The surface covered by this binder combines a hydrophobic tryptophan and leucine, a cluster of arginines, several acidic side chains and loops with exposed backbone. It belongs to a DeoR family transcriptional regulator from Actinomycetes, and the sequence here may be just one domain of that protein. The binder is a 74-residue minibinder.

Target sequence: MALGGHPEAYLRQRTGEAFEQKHAIARWAASVIRPGENILLDACSTVGALAHELRGIEKLSVTTPGINTMQELADSEGIEVDCLGGRLRSLSQSFVGPLAEAALERMSFDRVFLGADAVTAEDGICEADHAQTRLKELMARRGREVYVLADSSKLGLRPFHAWARLAWLWTLATDDGADPEQVRKFRDAGVEVEVAEVSIDS

Starting binder: GDERVERFKELLEKLEELEEKLPDLEFLLEPITGRDYPVSKEKIVERFKKMSDEKQEEQLEDIEEWIEEYEALL

Predicted structure:
Amino acid sequence: MALGGHPEAYLRQRTGEAFEQKHAIARWAASVIRPGENILLDACSTVGALAHELRGIEKLSVTTPGINTMQELADSEGIEVDCLGGRLRSLSQSFVGPLAEAALERMSFDRVFLGADAVTAEDGICEADHAQTRLKELMARRGREVYVLADSSKLGLRPFHAWARLAWLWTLATDDGADPEQVRKFRDAGVEVEVAEVSIDS
Amino acid sequence: GDERVERFKELLEKLEELEEKLPDLEFLLEPITGRDYPVSKEKIVERFKKMSDEKQEEQLEDIEEWIEEYEALL
């Protein structure tokens, strides 16, 4: 049951808070990437913040199903960008479906960075759309290192019914507003948890 | 503790042997790793060590059951 005021005003207020959290998470994620690596970037706003942080890196190969992620990197001379094509899902501005899936089967990555509408230790990434969760499952299967970038408001929620299961070899990167009980649940399941400090930017 | 970690390593060795005997079954570790290609056993063991005691025991029981099922195919 939804509580609160007008959706647009609420989102603008939440965007300000989520903006700082997303930046902190993105800066941490950028710090693990090495020049010369081959990485996969999902199509969400937090991974988009990571893409922004990567502009100017001297050498990187990036694959993405996301229009916004591709646009963020299009002018970066040091970054080679492959668009993971397929069927455009306009609500998420990302490609899904069997063509995208077939392409992933022939690729592997040093690091895969995923977003989530919600994430739990038990069931992985929750999304509204089964084609999105299917693609995220496949993306995760192709990464040597797998990261889910999710601000603390996304932990432990079950807003939808579609899930991408990730087994237990992955890392959750979240912000320092995370509920310690949620962090413990992820760690108890064997998931690595990184907690990014929001004030580090200055 | 250390006893569960040593048992886990033993079970991984058994799965590796089964992969050699059952070539039609590939990536027997995929339910653990979430990968459809080989992953370092050191990485897998390090993650197992971080699990709670209850989760470790659940994983050991699951793997032992998988091994029994696979051995029945020989």
């Amino acid at each position: 049951m939804a509580l609160g005021g007008h959706p647009e005003a609420y989102l603008r207020q939440r965007t300000g808070e989520a903006f700082e959290q997303k930046h902190a998470i993105a800066r941490w994620a950028a710090s693990v990437i090495r020049p010369g690596e081959n990485i996969l970037l999902d199509a969400c706003s937090t991974v988009g913040a990571l893409a922004h942080e990567l502009r100017g890196i001297e050498k990187l190969s990036v694959t993405t199903p996301g229009i916004n992620t591709m646009q963020e990197l299009a002018d970066s001379e040091g970054i080679e960008v492959d668009c993971l094509g397929g069927r455009l899902r306009s609500l998420s501005q990302s490609f899904v479906g069997p063509l995208a899936e077939a392409a992933l089967e022939r690729m592997s990555f040093d690091r895969v960075f995923l977003g989530a509408d919600a994430v739990t230790a038990e069931d992985g990434i929750c999304e509204a759309d089964h084609a999105q969760t299917r693609l995220k499952e496949l993306m995760a299967r192709r990464g040597r290192e797998v990261y889910v970038l999710a601000d603390s408001s996304k932990l432990g929620l079950r807003p939808f019914h579609a899930w991408a299961r990730l087994a237990w070899l992955w890392t959750l990167a979240t912000d320092d507003g995370a509920d310690p009980e949620q962090v413990r649940k992820f760690r108890d399941a064997g998931v690595e948890v990184e907690v990014a400090e929001v004030s580090i930017d200055s | 503790g250390d006893e569960r970690v040593e048992r886990f390593k033993e079970l991984l060795e058994k799965l590796e042997e089964l992969e050699e005997k059952l070539p039609d079954l590939e990536f027997l570790l995929e339910p653990i790793t979430g990968r459809d290609y080989p992953v370092s056993k050191e990485k897998i063991v390090e993650r197992f060590k971080k699990m709670s005691d209850e989760k470790q025991e659940e994983q050991l029981e699951d793997i032992e059951e998988w091994i029994e099922e696979y051995e029945a195919l020989l």

At the start, a binder loop running from Glu30 to Val39 lies across the target's Arg141 to Arg144 stretch and reaches its Trp168 and Leu169. The binder's second helix forms salt bridges with target Glu145 and Glu192, and the loop after it meets target Asp188 and Ala189.

All structures and binding effects here are computed, not measured. Each mutant is made from, and compared with, the best design so far, called the template.

Problem: What is the likely effect of K50H?

Solution: Likely no real change, so the template stays. Binder Lys50, in the second helix, forms a salt bridge with target Glu192. The shorter, mostly neutral histidine gives this up and only grazes target Arg187 and Asp188. The bridge seems dispensable, perhaps because binder Arg47 also pairs with Glu192.

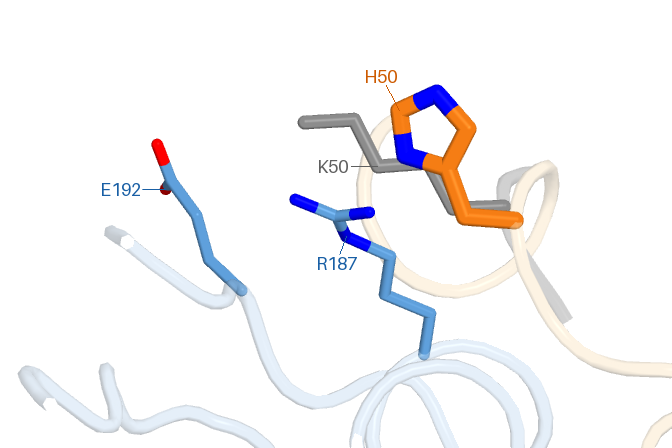
K50H beside target Arg187 and Glu192, with the old side chain in gray, the new one in orange and target residues in blue. In every panel, a dashed line is a polar contact in that particular model; some don't hold up in repeat predictions, and the text doesn't count them.

Problem: Is K43M predicted to weaken or strengthen the binder's grip?

Solution: Neither; the modelled grip is essentially unchanged, and lysine is retained. In the second helix, binder Lys43 pairs with target Glu145. Methionine trades that salt bridge for a hydrophobic contact with target Leu169, while binder Asp36 loses its packing against target Arg142. The gain and the losses may roughly cancel.

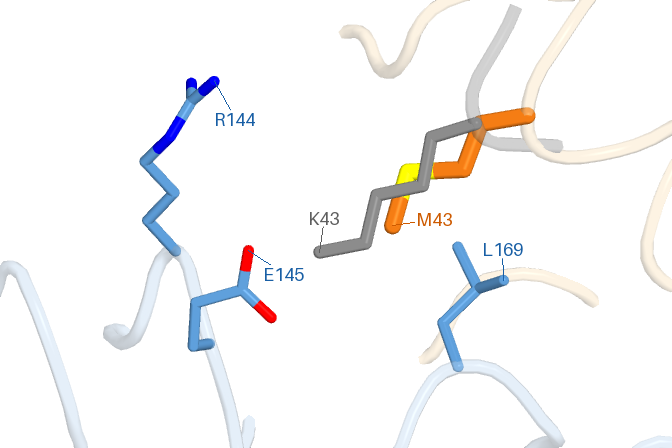
K43M with target Arg144, Glu145 and Leu169.

Problem: Would the D36S mutant hurt the computed grip on the target?

Solution: No, it is predicted to improve it, and this mutant becomes the template. Binder Asp36, in the long loop, lies against target Arg142 and forms a salt bridge with it. Serine instead hydrogen-bonds to Arg142 and engages the backbone of target Arg141 through both its side chain and its main chain. A neutral residue may let the loop settle against the target's backbone, which could be worth more than an exposed charge pair.

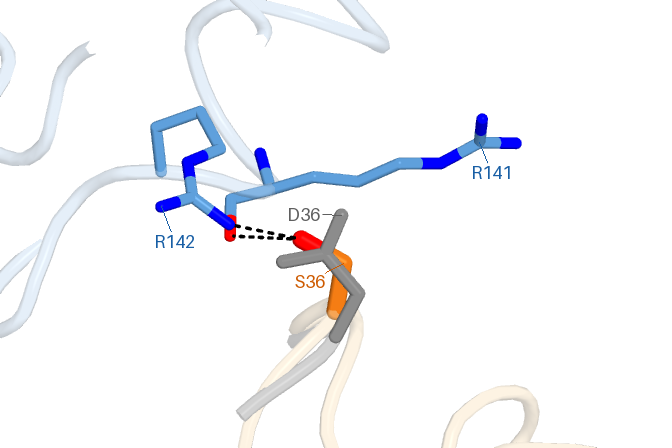
D36S with target Arg141 and Arg142.

Problem: Would the S36Q mutant be expected to bind less well than the template?

Solution: No, about as well by prediction, so Ser36 stays. Glutamine keeps the main-chain hydrogen bond with target Arg141 and rests against that residue, but loses serine's other hydrogen bonds. Elsewhere, binder Tyr37 and Lys43 gain contacts with target Ser108 and Leu169, respectively, while some contacts with target Trp168 and Arg141 lapse. Since serine and glutamine fare alike, their shared neutrality and main-chain bond probably matter more than the hydroxyl.

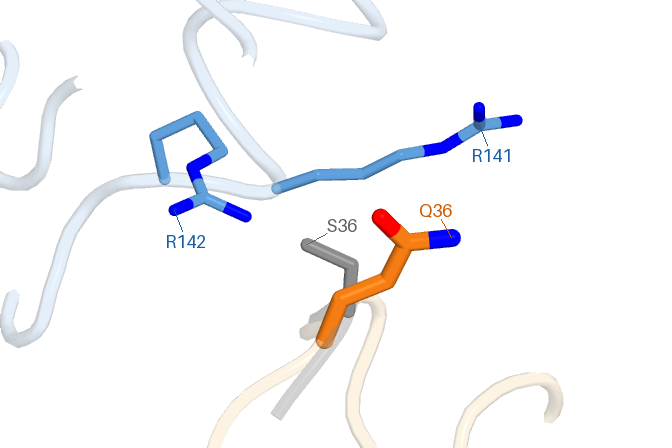
S36Q with target Arg141 and Arg142.

Problem: What is K43R likely to do?

Solution: It likely brings a gain in binding, and it is carried forward. Binder Arg43 keeps the lysine's salt bridge with target Glu145 and its hydrogen bond to the backbone of target Arg144, and also reaches target Leu169. Binder Arg47 gains a hydrogen bond to the backbone of target Gly190. Arginine appears to unite the charge pairing of lysine with the packing of methionine.

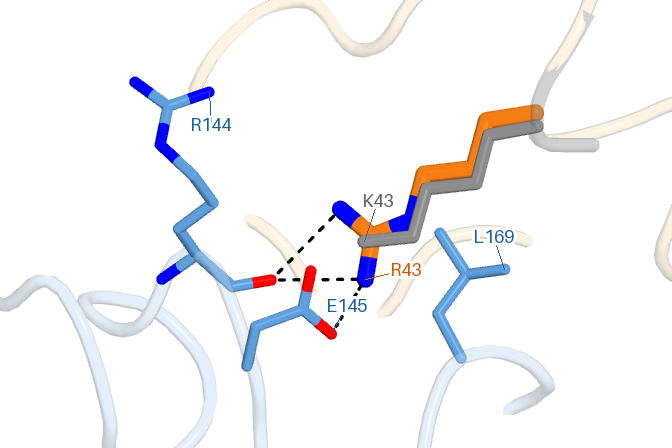
K43R with target Arg144, Glu145 and Leu169.

Problem: Does S52T weaken or strengthen the modelled grip?

Solution: It weakens the modelled grip sharply, and Ser52 stays. This binder residue, in the loop after the second helix, sits against target Asp188, with a hydrogen bond between their backbones. Threonine keeps the same contacts, so they do not explain the loss. Possibly its branch at the beta carbon, next to the main chain, strains the loop.

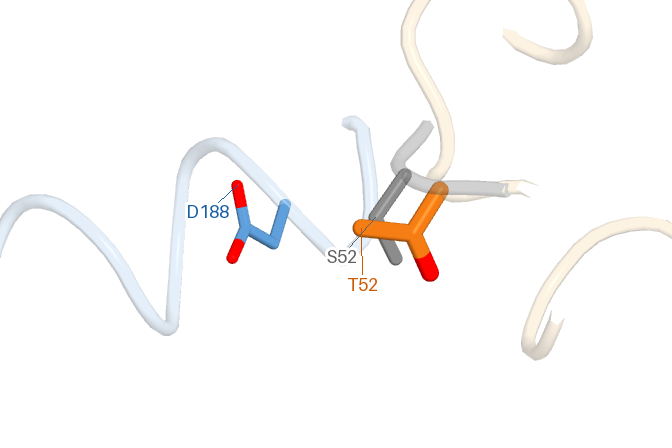
S52T with target Asp188.

Problem: Would R35K together with S52V hurt the predicted grip?

Solution: Yes, it is predicted to weaken binding greatly, and neither edit is kept. In the template, binder Arg35 lies against target Arg141, Gly143 and Val146 and hydrogen-bonds to the backbones of target Gly143, Arg144 and Leu169, while binder Ser52 holds target Asp188. The mutant cannot be placed reliably on the target, so its contacts are unknown. Lysine lacks arginine's broad fan of hydrogen-bond donors, and valine is beta-branched like threonine, so either loop edit, or both, could be responsible.

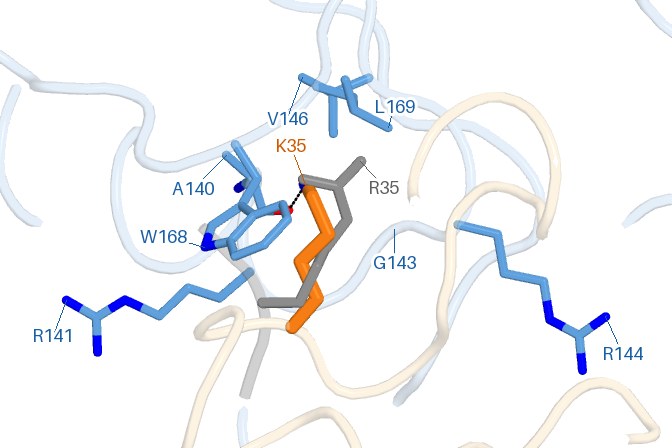
R35K with target Ala140, Arg141, Gly143, Arg144, Val146, Trp168 and Leu169.

Problem: Would the Q59V mutant be expected to bind less well than the template?

Solution: Yes, less well in the model, so it is set aside. Binder Gln59, in the third helix, touches target Trp168. Valine does too, although binder Arg43 loses contact with target Leu169. A short, branched side chain may cover the tryptophan less well, and valine is generally less suited to a helix.

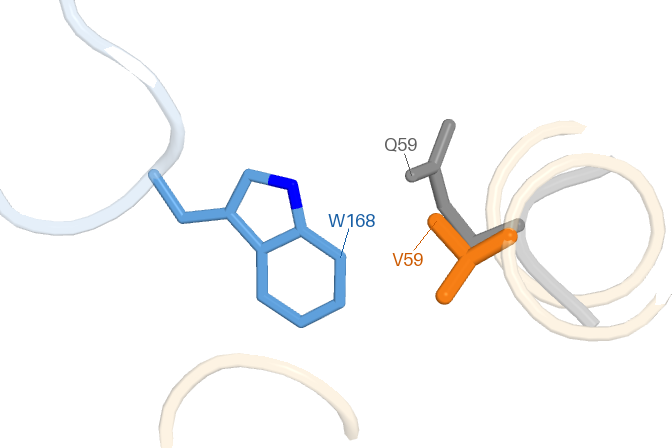
Q59V with target Trp168.

Problem: What is the likely effect of Q59R?

Solution: Likely a gain in binding, and Arg59 joins the template. Like glutamine, it lies against target Trp168, and the only other change is that binder Lys55 loses its packing against target Ala189. The contacts alone do not account for the gain. A long, helix-friendly side chain whose positive charge can interact with an aromatic ring would plausibly beat both glutamine and valine.

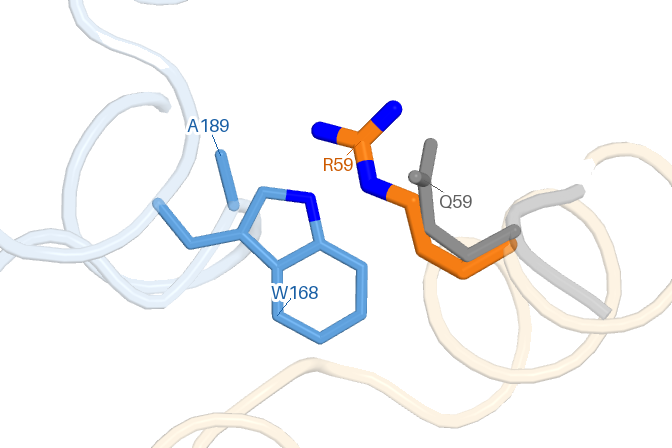
Q59R with target Trp168 and Ala189.

Problem: Are R47I and K55E together predicted to weaken or strengthen the grip?

Solution: They weaken the predicted grip by a wide margin, and both are dropped. From the second helix, binder Arg47 hydrogen-bonds to the backbones of target Trp168, Trp170 and Gly190 and pairs with target Glu192. Isoleucine retains much of the packing but none of these polar links, and binder Thr33 loses contact with target Leu169. In the third helix, binder Glu55 rests on target Ala189, which the lysine only skims. The lost arginine network is the likelier cause, though the edits are not tested separately.

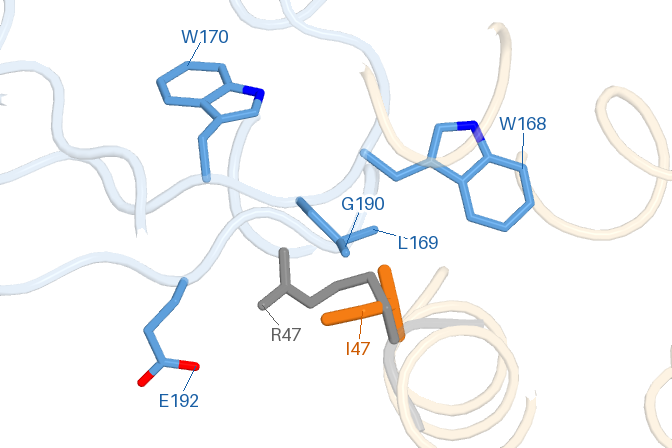
R47I with target Trp168, Leu169, Trp170, Gly190 and Glu192.

Problem: Would the mutant carrying F8V and K55V hurt the computed grip?

Solution: No, it is predicted to improve it, and both edits enter the template. In the first helix, binder Phe8 leans on target Trp168, which the smaller valine hardly reaches. Binder Val55 settles against target Ala189, where lysine only brushes that residue and Asp188. A compact side chain may suit the alanine, or removing the phenyl ring may ease crowding around the tryptophan; neither edit can be credited alone.

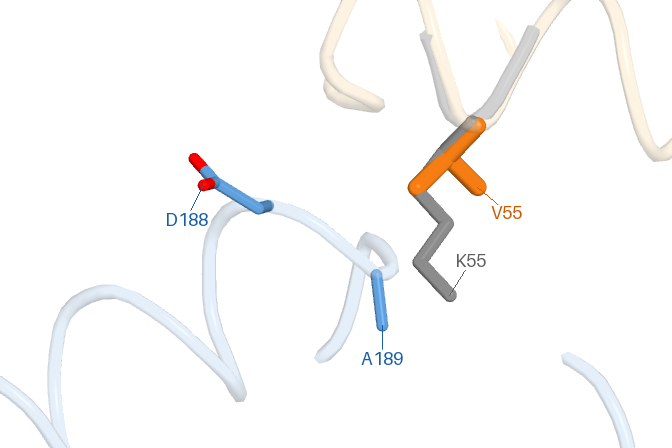
K55V with target Asp188 and Ala189.

Problem: Would the Y37E mutant be predicted to bind less well than the template?

Solution: No, computed binding is about the same, and Tyr37 remains. This binder loop residue lies over target Arg142 and Gly143 and hydrogen-bonds to the target backbone at Gly143 and Arg144. Glutamate replaces all that with a salt bridge to Arg142. Binder Val39 gains contact with target Leu169, while binder Arg35 and Ser36 lose some of their contacts in the Arg141 and Arg142 region. The new interactions seem only to offset those surrendered.

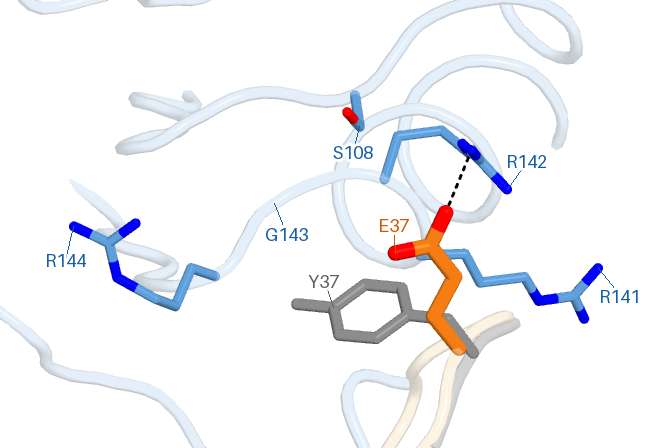
Y37E with target Ser108, Arg141, Arg142, Gly143 and Arg144.

Problem: What is the likely effect of combining P31E and I63V?

Solution: Likely a loss in binding, so the template is unchanged. At binder loop position 31, proline and glutamate alike have only marginal contact with target Ala167. In the third helix, binder Ile63 presses against target Trp168, and the shorter valine nearly loses touch. Thinner packing may explain the result, but removing proline could also loosen the loop.

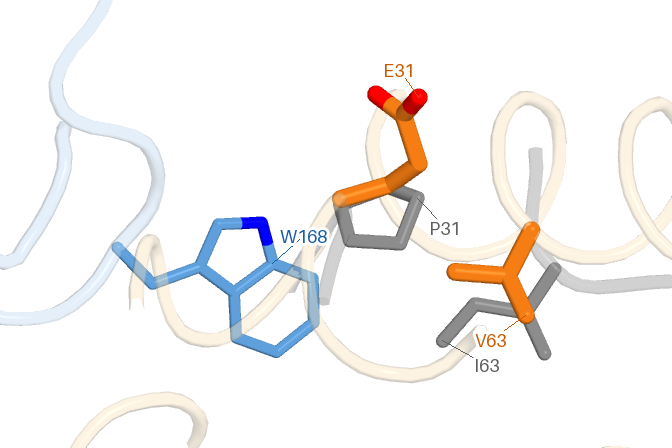
I63V and P31E with target Trp168.

Problem: Does I32V weaken or strengthen the predicted hold on the target?

Solution: It weakens the predicted hold, so Ile32 stays. Either residue at this binder loop position touches target Trp168 and shares a main-chain hydrogen bond with it. Binder Glu30 and Ser36 even gain contacts with target Arg141 and Arg142, so the contact pattern offers no clear explanation. Isoleucine's extra carbon may fill the space beside the ring more snugly.

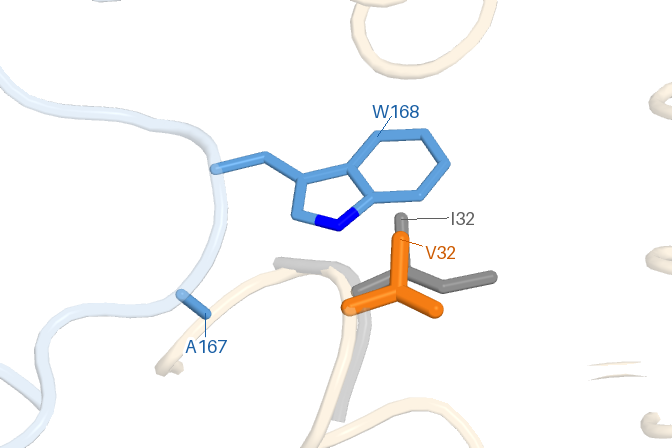
I32V with target Ala167 and Trp168.

Problem: Would the G1S mutant hurt the modelled grip?

Solution: No, binding is expected to hold steady, and the edit is not adopted. Neither glycine nor serine at the binder's amino terminus makes lasting contact with the target, so the added hydroxyl presumably has nothing to contribute.

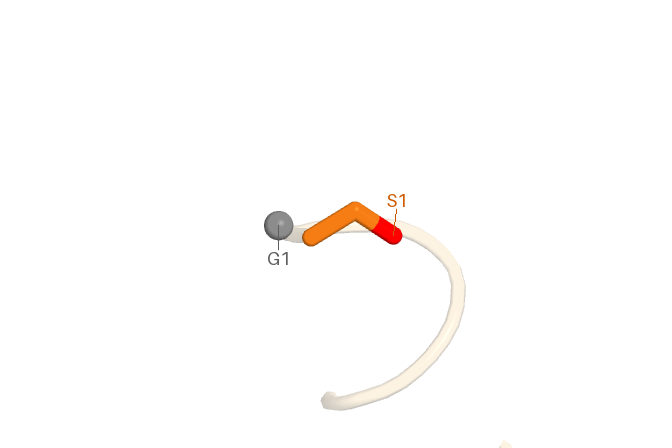
G1S, with no target residue near enough to be drawn.

Problem: Would the I44V mutant be expected to bind less well than the template?

Solution: No, about as well in the model, and Ile44 is retained. From the binder's second helix, both isoleucine and valine reach target Trp168. The same trimming that is costly at binder position 32 is tolerated here, suggesting that the tryptophan's neighbours are not equally sensitive to size.

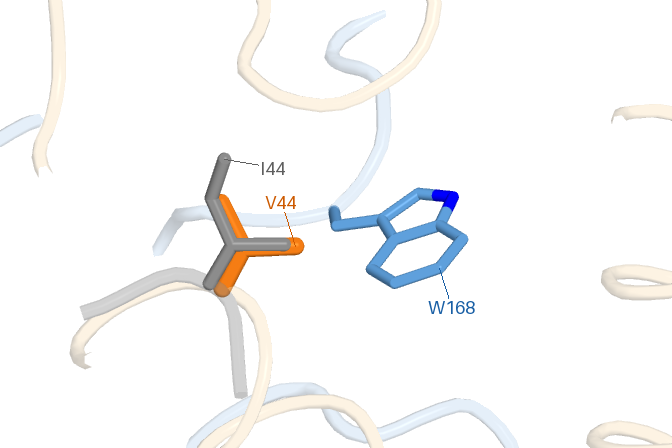
I44V with target Trp168.

Problem: What is L60I likely to do?

Solution: It likely leaves binding as it is, and Leu60 stays. Neither isomer at this position in the binder's third helix consistently touches the target. Binder Glu30 gains packing against target Arg141, evidently to little effect.

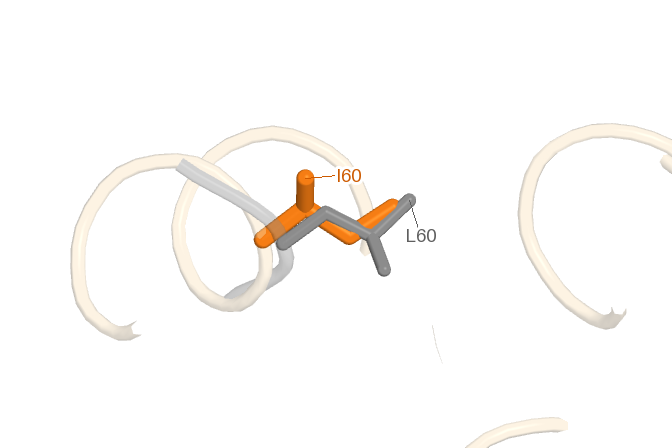
L60I, with no target residue near enough to be drawn.

Problem: Is V55T predicted to weaken or strengthen the grip?

Solution: Neither; the computed grip is essentially unchanged, so binder Val55 remains. Threonine has much the same shape, keeps the contact with target Ala189 and adds a hydrogen bond to the backbone of target Asp188. That bond may merely repay the cost of taking a hydroxyl out of water.

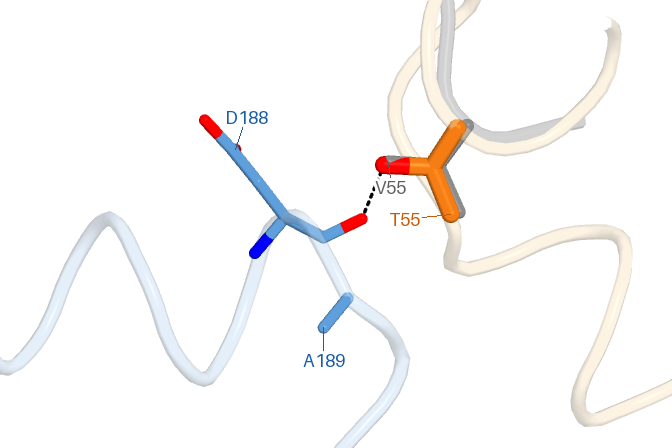
V55T with target Asp188 and Ala189.

The best design overall carries F8V, D36S, K43R, K55V and Q59R. It is predicted to bind far better than the starting binder, and its interface is modelled with confidence.

Final binder: GDERVERVKELLEKLEELEEKLPDLEFLLEPITGRSYPVSKERIVERFKKMSDEVQEERLEDIEEWIEEYEALL

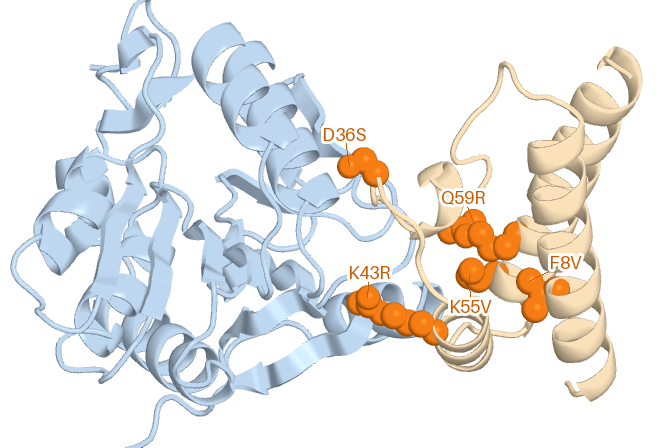
The final complex, with the target in pale blue, the binder in pale orange and the side chains that differ from the start as orange spheres.

The predictions favor a binder that surrounds target Trp168. Binder Ile32, Ile44, Phe48, Met51 and Ile63 supply the hydrophobic surface, joined by the long, positive Arg59. Valine is disfavored at positions 32 and 59, and possibly at 63, but tolerated at 44. Valines at 8 and 55 are favored as a pair, and threonine serves equally well at 55, against target Ala189.

They also favor arginines that combine packing with hydrogen bonds to the target's backbone: binder Arg43 beside target Glu145, binder Arg47 beside target Glu192, and binder Arg35 between the target's loops. The case for Arg35 and Arg47 is less certain, since each is replaced only alongside another edit.

Finally, the predictions favor loops that meet the target backbone to backbone, with a neutral polar residue at binder position 36 and serine at 52, where beta-branching is best avoided. Charge matching alone is a poor guide on this surface: salt bridges from binder positions 36, 37 and 50 bring no predicted advantage over the alternatives tried.